Nanobody variants against an actinomycete isochorismatase

The target was an isochorismatase from Actinomycetes, possibly a single domain of it.

Target sequence: MLDRTTILADTARILEVEPDELDPTVNLVDQGLDSVRLMALVEQWRSAGADIDFVSLASEPDLEQWCALLGGQ

Starting nanobody, numbered sequentially rather than by an antibody scheme: QVQLVESGGGLVQAGGSLRLACIASGRTFSIDSMAWFRQAPGKEREFVAAINWRSGSTYYGESVKGRFTISRDNAKNTVYLQMNRLKPEDTAVYFCAAIDLVTDPGGRGKFPAFWGQGTQVTVSS

The predicted pose of the binder on its target:
Amino acid sequence: MLDRTTILADTARILEVEPDELDPTVNLVDQGLDSVRLMALVEQWRSAGADIDFVSLASEPDLEQWCALLGGQ
Amino acid sequence: QVQLVESGGGLVQAGGSLRLACIASGRTFSIDSMAWFRQAPGKEREFVAAINWRSGSTYYGESVKGRFTISRDNAKNTVYLQMNRLKPEDTAVYFCAAIDLVTDPGGRGKFPAFWGQGTQVTVSS
């Protein structure tokens, strides 16, 4: 299970920004996410035990949506 | 609509090499990345490698890092997977995927995926 802090930190890391530079109200494509980086996040989170797939996260690439899907807070 | 055709699979002895190709056709102008996945009998589909179509940036699954190389030829709409030092555990059906970038009417980006039919790779010991 992933919490919000981990989701934000991992997303910031893959986008090469600090966590406070992410805008959780803005679609991640507008903040530099591409599908290779999304696949890397999915693989990292699946290896940590998350029951998710690429299609689930890719359909709404937003931090608020991802926190809801991953059990975020 | 994107159509994907994989080729290059076959039977090879452990330690050998194979090169897979995947040709994309149809509406290819929105491709964001191409990827390879694999599935062994009775197992879940496993990520292998991906390449950003425009930048060439790559990402590899941990089990293949250092042994497999993904590359692309944008003029031919083709992605390749060079597989070296093959092991029996690399035995699987290998699937090509094309990942589009699509923007909905609200301006939000999405990454729909399109899949090929797969090509069998068998590595004998």

All structures and binding outcomes described here came from computational prediction, not from measurement.

The first variant changed the binder's Asp32 to Asn, Ile51 to Asp, Ser57 to Ala and Ile99 to Phe, and was predicted to be strongly deleterious. In the starting design, which served as the baseline, Asp32 in CDR1 hydrogen-bonded to the target's Ser35, including its backbone. Ile99 in CDR3 lay against the target's Ser35, Met39 and Phe54, while the CDR2 positions only grazed its Val36. The variant had no reliable placement, and the loss could not be assigned to one replacement.

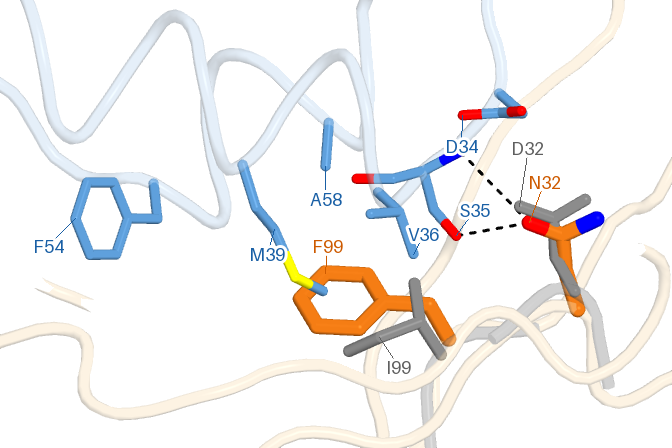
Ile99 to Phe and Asp32 to Asn near the target's Ser35, Met39 and Phe54, with old side chains gray, new ones orange and target residues blue. In every panel, a dashed line is a polar contact in that particular model; the discussion ignores those that don't recur across predictions.

Changing the binder's Asp32 to Ala alone was predicted to be highly deleterious. Alanine has no side-chain oxygen to accept hydrogen bonds from the target's Ser35, and no convincing complex emerged. This suggested that the aspartate was an anchor.

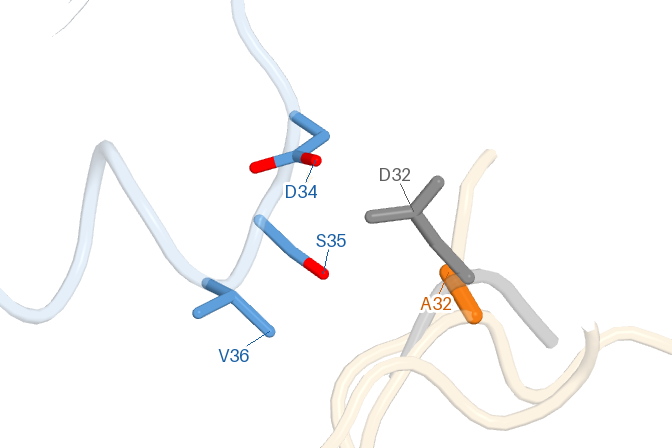
Asp32 to Ala beside the target's Asp34, Ser35 and Val36.

In CDR3, Gly109 to Tyr together with Phe111 to Val gave a strongly deleterious prediction. The glycine backbone had hydrogen-bonded to the target's Asn27. Phe111 had nestled among the target's Val29, Leu33, Asp34, Ser35 and Leu38, with a backbone-to-backbone hydrogen bond to its Ala58. Valine might have left that site underfilled, but the variant could not be placed with confidence and the tyrosine may also have contributed.

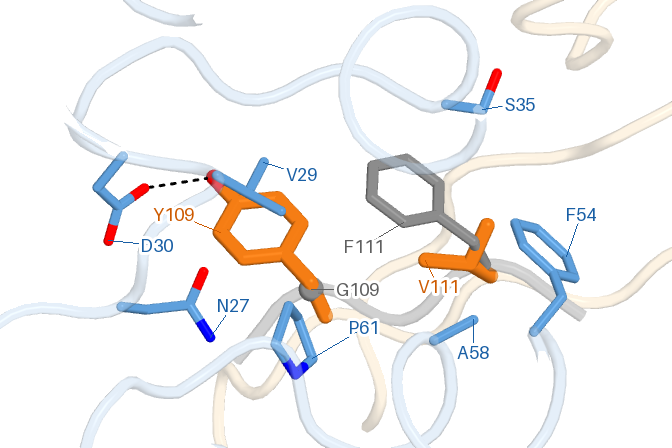
Phe111 to Val and Gly109 to Tyr near the target's Asn27, Val29, Ser35 and Ala58.

Tyr59 to Val, in CDR2, was predicted to be neutral. The tyrosine had rested on the target's Ala40 and Glu43, whereas valine touched its Val36 and Ala40. An aromatic ring seemed dispensable here, and the baseline stayed as it was.

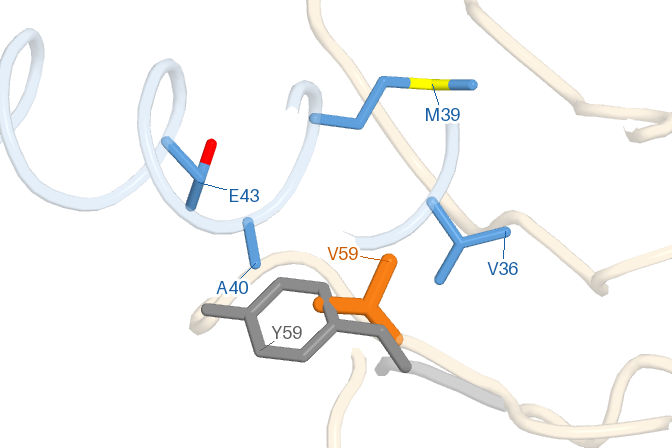
Tyr59 to Val facing the target's Val36, Ala40 and Glu43.

Pairing the binder's Ser33 to Tyr with Tyr59 to Trp was predicted to be severely deleterious. Ser33 in CDR1 had hydrogen-bonded to the target's Ser35, as Asp32 did. Both replacements added bulk and could have crowded the interface, although without a dependable model of the complex this remained an inference.

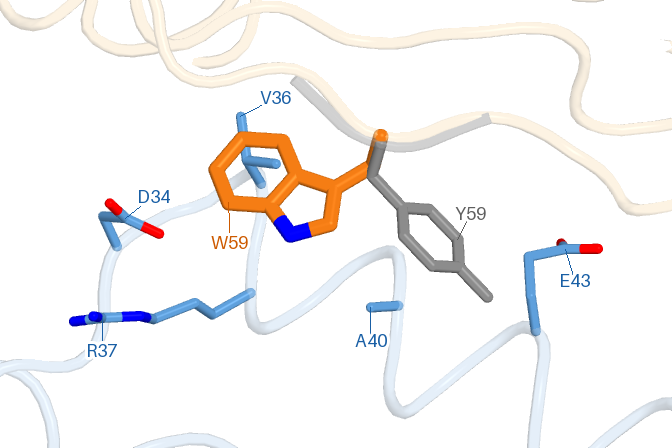
Tyr59 to Trp, laid onto the earlier design's pose, near the target's Val36, Ala40 and Glu43.

Another variant combined the binder's Ala35 to Trp, Ile99 to Val, Arg108 to Thr and Phe111 to Tyr, with a strongly deleterious predicted effect. Ala35 in CDR1 and Ile99 had both pressed on the target's Met39, where tryptophan may have been too large. Threonine could not reproduce the salt bridge from Arg108 in CDR3 to the target's Glu60, and tyrosine added a hydroxyl at the largely nonpolar Phe111 site. No trustworthy binding arrangement was found to distinguish these explanations.

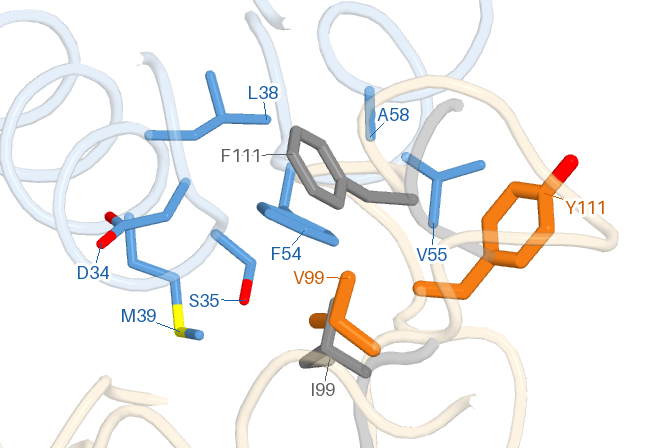
Phe111 to Tyr and Ile99 to Val, laid onto the earlier design's pose, near the target's Leu38, Met39 and Phe54.

Leu101 to Trp with Arg108 to Asn, both in CDR3, was predicted to be deleterious. Tryptophan kept the leucine's contact with the target's Val29. Asparagine gave up the salt bridge to the target's Glu60 and only brushed its Asn27. That lost contact was a plausible cause, though neither replacement was tried alone.

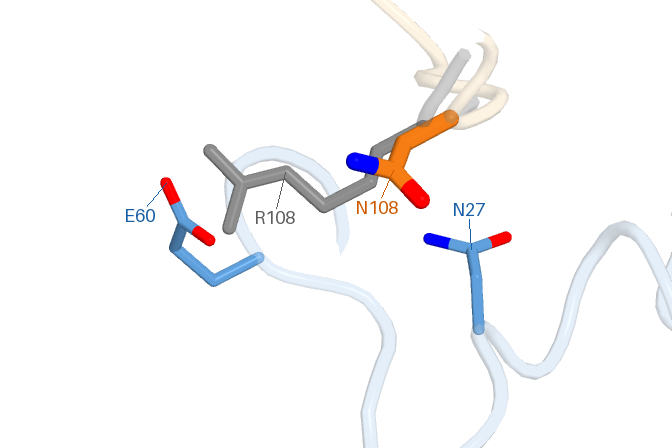
Arg108 to Asn near the target's Asn27 and Glu60.

For the binder's Gly109 to Lys, the predicted effect was beneficial. The backbone hydrogen bond to the target's Asn27 survived, while the new side chain lay along its Val29 and formed a salt bridge with its Asp30. Lysine probably suited this spot because its hydrocarbon stem could cover a nonpolar residue while its charged tip reached an adjacent acid. This variant became the baseline.

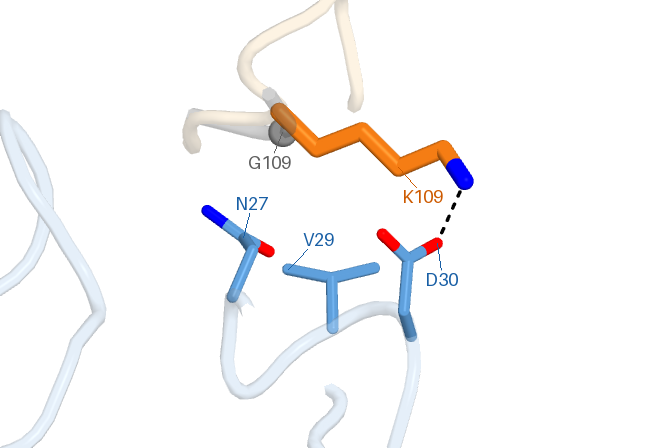
Gly109 to Lys with the target's Asn27, Val29 and Asp30.

At the next CDR3 position, Lys110 to Ser came out neutral in the prediction. Lysine had made only glancing contact with the target's Ala58, Ser59 and Pro61, and serine settled against its Ser59. With no acidic partner, the positive charge had apparently added little. The baseline kept lysine.

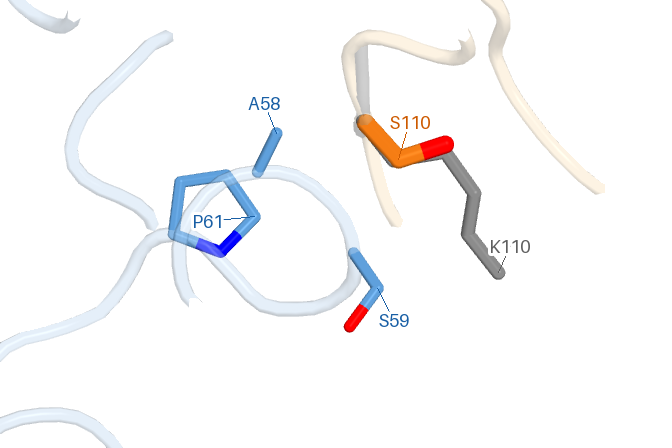
Lys110 to Ser near the target's Ala58, Ser59 and Pro61.

Ala113 to Val, also in CDR3, was predicted to be neutral. Alanine had no consistent target contact, but valine reached the target's Phe54 and Val55. Meanwhile the target's Met39 gained the binder's Phe37 as a partner and lost Ala35 and Ile99. The binder's Arg108 also lost its salt bridge, which in this baseline was to the target's Asp62. Gains and losses may have cancelled, and the replacement was not kept.

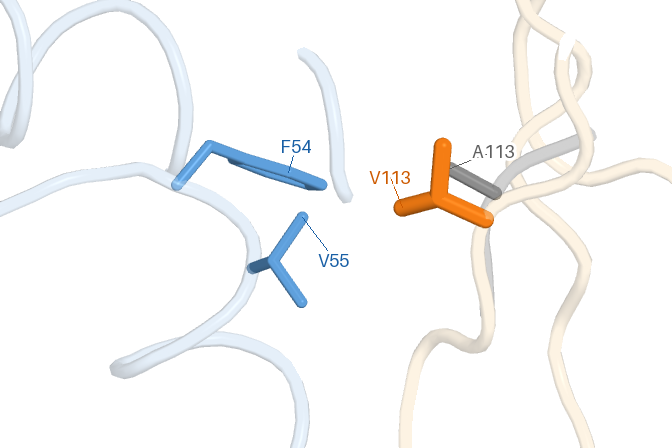
Ala113 to Val beside the target's Phe54 and Val55.

The binder's Ala50 to Val, Ile51 to Thr, Tyr59 to Phe and Phe111 to Val were together predicted to be deleterious. The nanobody bound in a different orientation. Position 50 in CDR2 moved from the target's Met39 to its Val55, Ala58 and Ser59, and Thr51 had no lasting contact. Val111 merely skimmed the target's Ser56, while Phe59 took over the former Phe111 site around the target's Val29, Leu33 and Leu38. A phenylalanine occupying that site in both orientations suggested that it favored an aromatic ring.

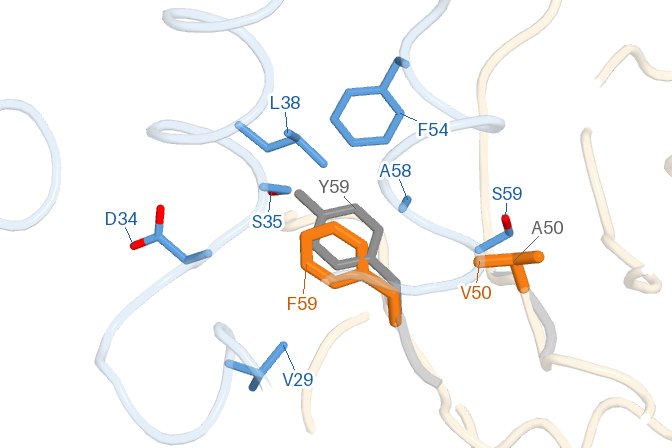
Tyr59 to Phe and Ala50 to Val, with the old binder laid onto the new pose, near the target's Val29, Leu38, Ala58 and Ser59.

A neutral prediction followed Thr58 to Ala in CDR2. Threonine had scarcely reached the target's Val36 and alanine made no regular contact, so there was probably little to lose. The baseline was unchanged.

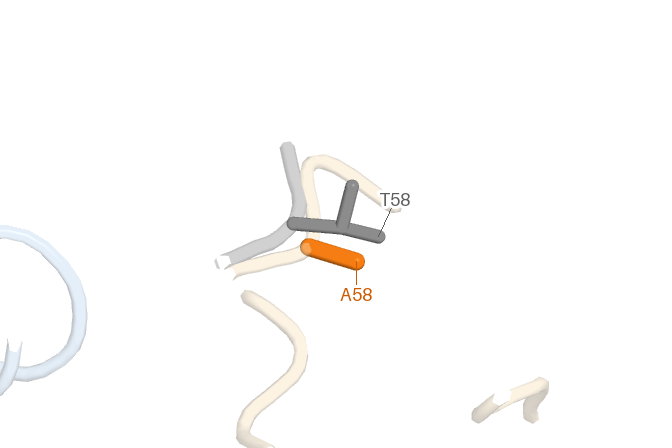
Thr58 to Ala, with no target residue close enough to be drawn.

Combining the binder's Ser30 to Asn, Ile31 to Leu, Arg108 to Tyr and Lys110 to Ser was predicted to be beneficial. The CDR1 positions, 30 and 31, had no stable target contact before or after. Tyr108 traded the salt bridge with the target's Asp62 for a hydrogen bond to it, and spread its ring over the target's Asn27, Glu60 and Pro61. Ser110 again met the target's Ser59. Since the serine had been neutral alone, the broader contact of tyrosine was a plausible explanation, but it was not isolated. All four replacements entered the baseline.

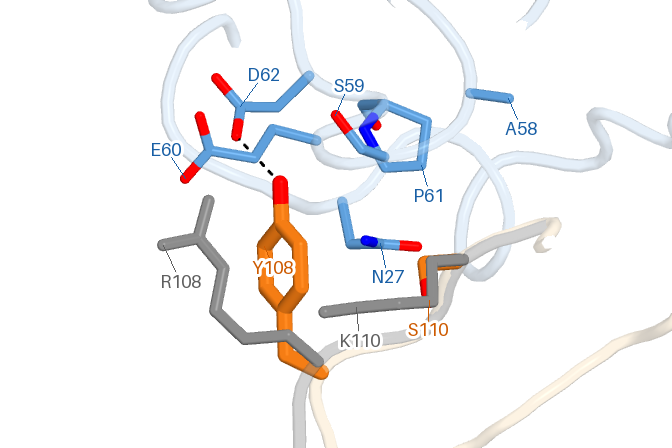
Arg108 to Tyr and Lys110 to Ser near the target's Asn27, Ser59, Glu60, Pro61 and Asp62.

Thr58 to Ala was then tried with Pro112 to Val in CDR3, and the pair was predicted to be beneficial. Neither new residue touched the target consistently, and the binder's Asp32 lost some packing against the target's Ser35 while keeping its hydrogen bonds. The contacts did not explain the gain. Removing proline might have let the loop adjust, but Thr58 to Ala had been neutral only on an earlier baseline, so credit remained uncertain. Both were carried forward.

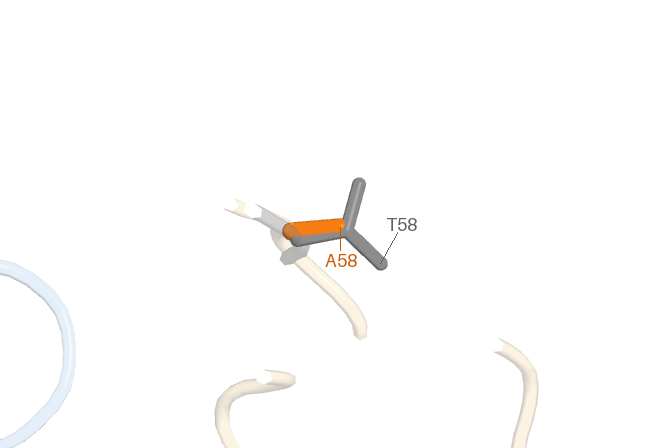
Thr58 to Ala, with no target residue within drawing range.

With the binder's Tyr59 to Ala and Ile99 to Leu, the predicted outcome was neutral. Alanine only lightly touched the target's Val36 and Ala40, and leucine preserved the isoleucine's contacts with its Ser35, Met39 and Phe54. Elsewhere, the binder's Phe37 reached the target's Met39, and Phe111 lost contact with the target's Leu33. Position 59 again seemed to tolerate a smaller residue. Neither replacement was adopted.

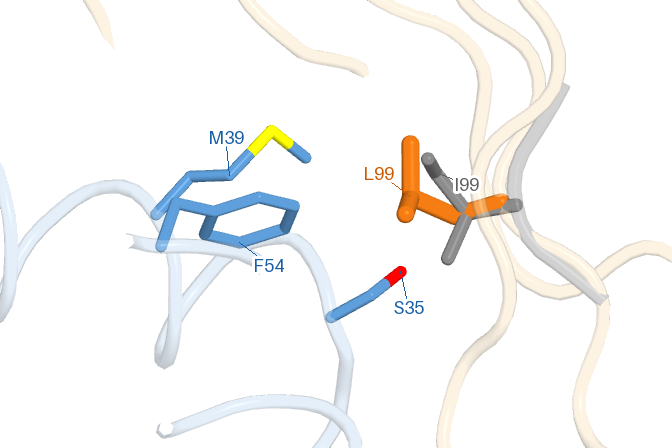
Ile99 to Leu against the target's Ser35, Met39 and Phe54.

The binder's Ser110 to Thr was predicted to be neutral. Both small hydroxyl-bearing residues rested on the target's Ser59, and the extra methyl group found no new partner. Serine stayed in the baseline.

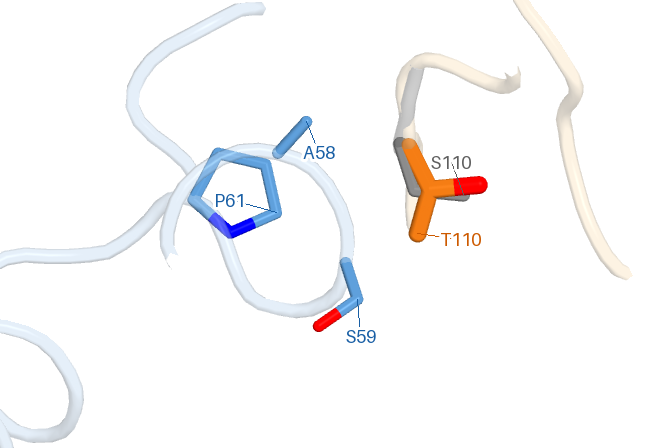
Ser110 to Thr near the target's Ala58, Ser59 and Pro61.

A variant carrying the binder's Asp32 to Val, Ile99 to Met, Tyr108 to Arg and Phe111 to Tyr was predicted to be strongly deleterious. Val32 lost the hydrogen bonds to the target's Ser35, and Arg108 only grazed the target's Asn27, Glu60 and Asp62. Met99 kept the isoleucine's partners, while Tyr111 stayed in its site and added hydrogen bonds to the backbone of the target's Leu33 and Ser35. Elsewhere Phe37 gained the target's Met39, but the binder's Asn52, Tyr59 and Leu101 lost contacts with the target's Asp34, Glu43 and Val29, respectively. Losing Asp32 was a likely contributor, given the result with alanine there, and the baseline stood.

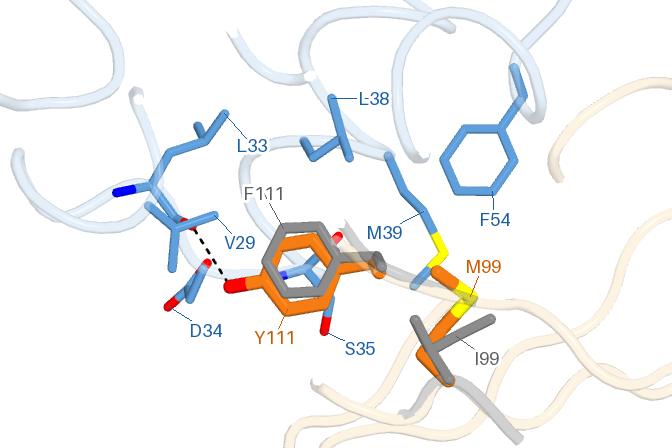
Phe111 to Tyr and Ile99 to Met among the target's Val29, Leu33, Ser35, Leu38, Met39 and Phe54.

The best design overall carried Ser30 to Asn, Ile31 to Leu, Thr58 to Ala, Arg108 to Tyr, Gly109 to Lys, Lys110 to Ser and Pro112 to Val. It was predicted to be far better than the start, with a confidently modelled interface.

Final sequence: QVQLVESGGGLVQAGGSLRLACIASGRTFNLDSMAWFRQAPGKEREFVAAINWRSGSAYYGESVKGRFTISRDNAKNTVYLQMNRLKPEDTAVYFCAAIDLVTDPGGYKSFVAFWGQGTQVTVSS

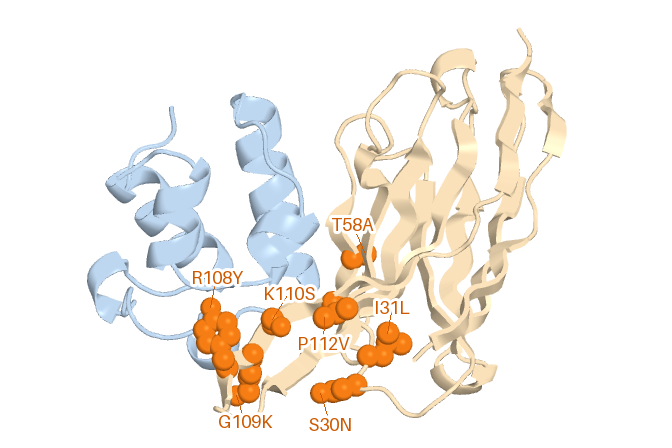
The whole final complex, with the target pale blue, the binder pale orange and side chains that differ from the start as orange spheres.

The predictions favored a binder that held the target's Ser35 through hydrogen bonds from Asp32 and Ser33, with Asn52 bonded to the target's Asp34. They favored Phe111 in the site around the target's Val29, Leu33 and Leu38, and aliphatic residues against its Met39: alanine at binder positions 35 and 50, and isoleucine or leucine at 99. The framework's Phe47 also covered Met39, and its Glu44 paired with the target's Arg46, though neither was varied. The clearest predicted gain came from Lys109 reaching across the target's Val29 to Asp30, and Tyr108 appeared well suited to the target's loop from Glu60 to Asp62. Binder positions 58, 59 and 110 tolerated small side chains.

The predictions argued most directly against removing Asp32. Every variant that replaced Phe111, or put a large aromatic residue at binder position 33 or 35, was also predicted to be deleterious, although those replacements always came with others.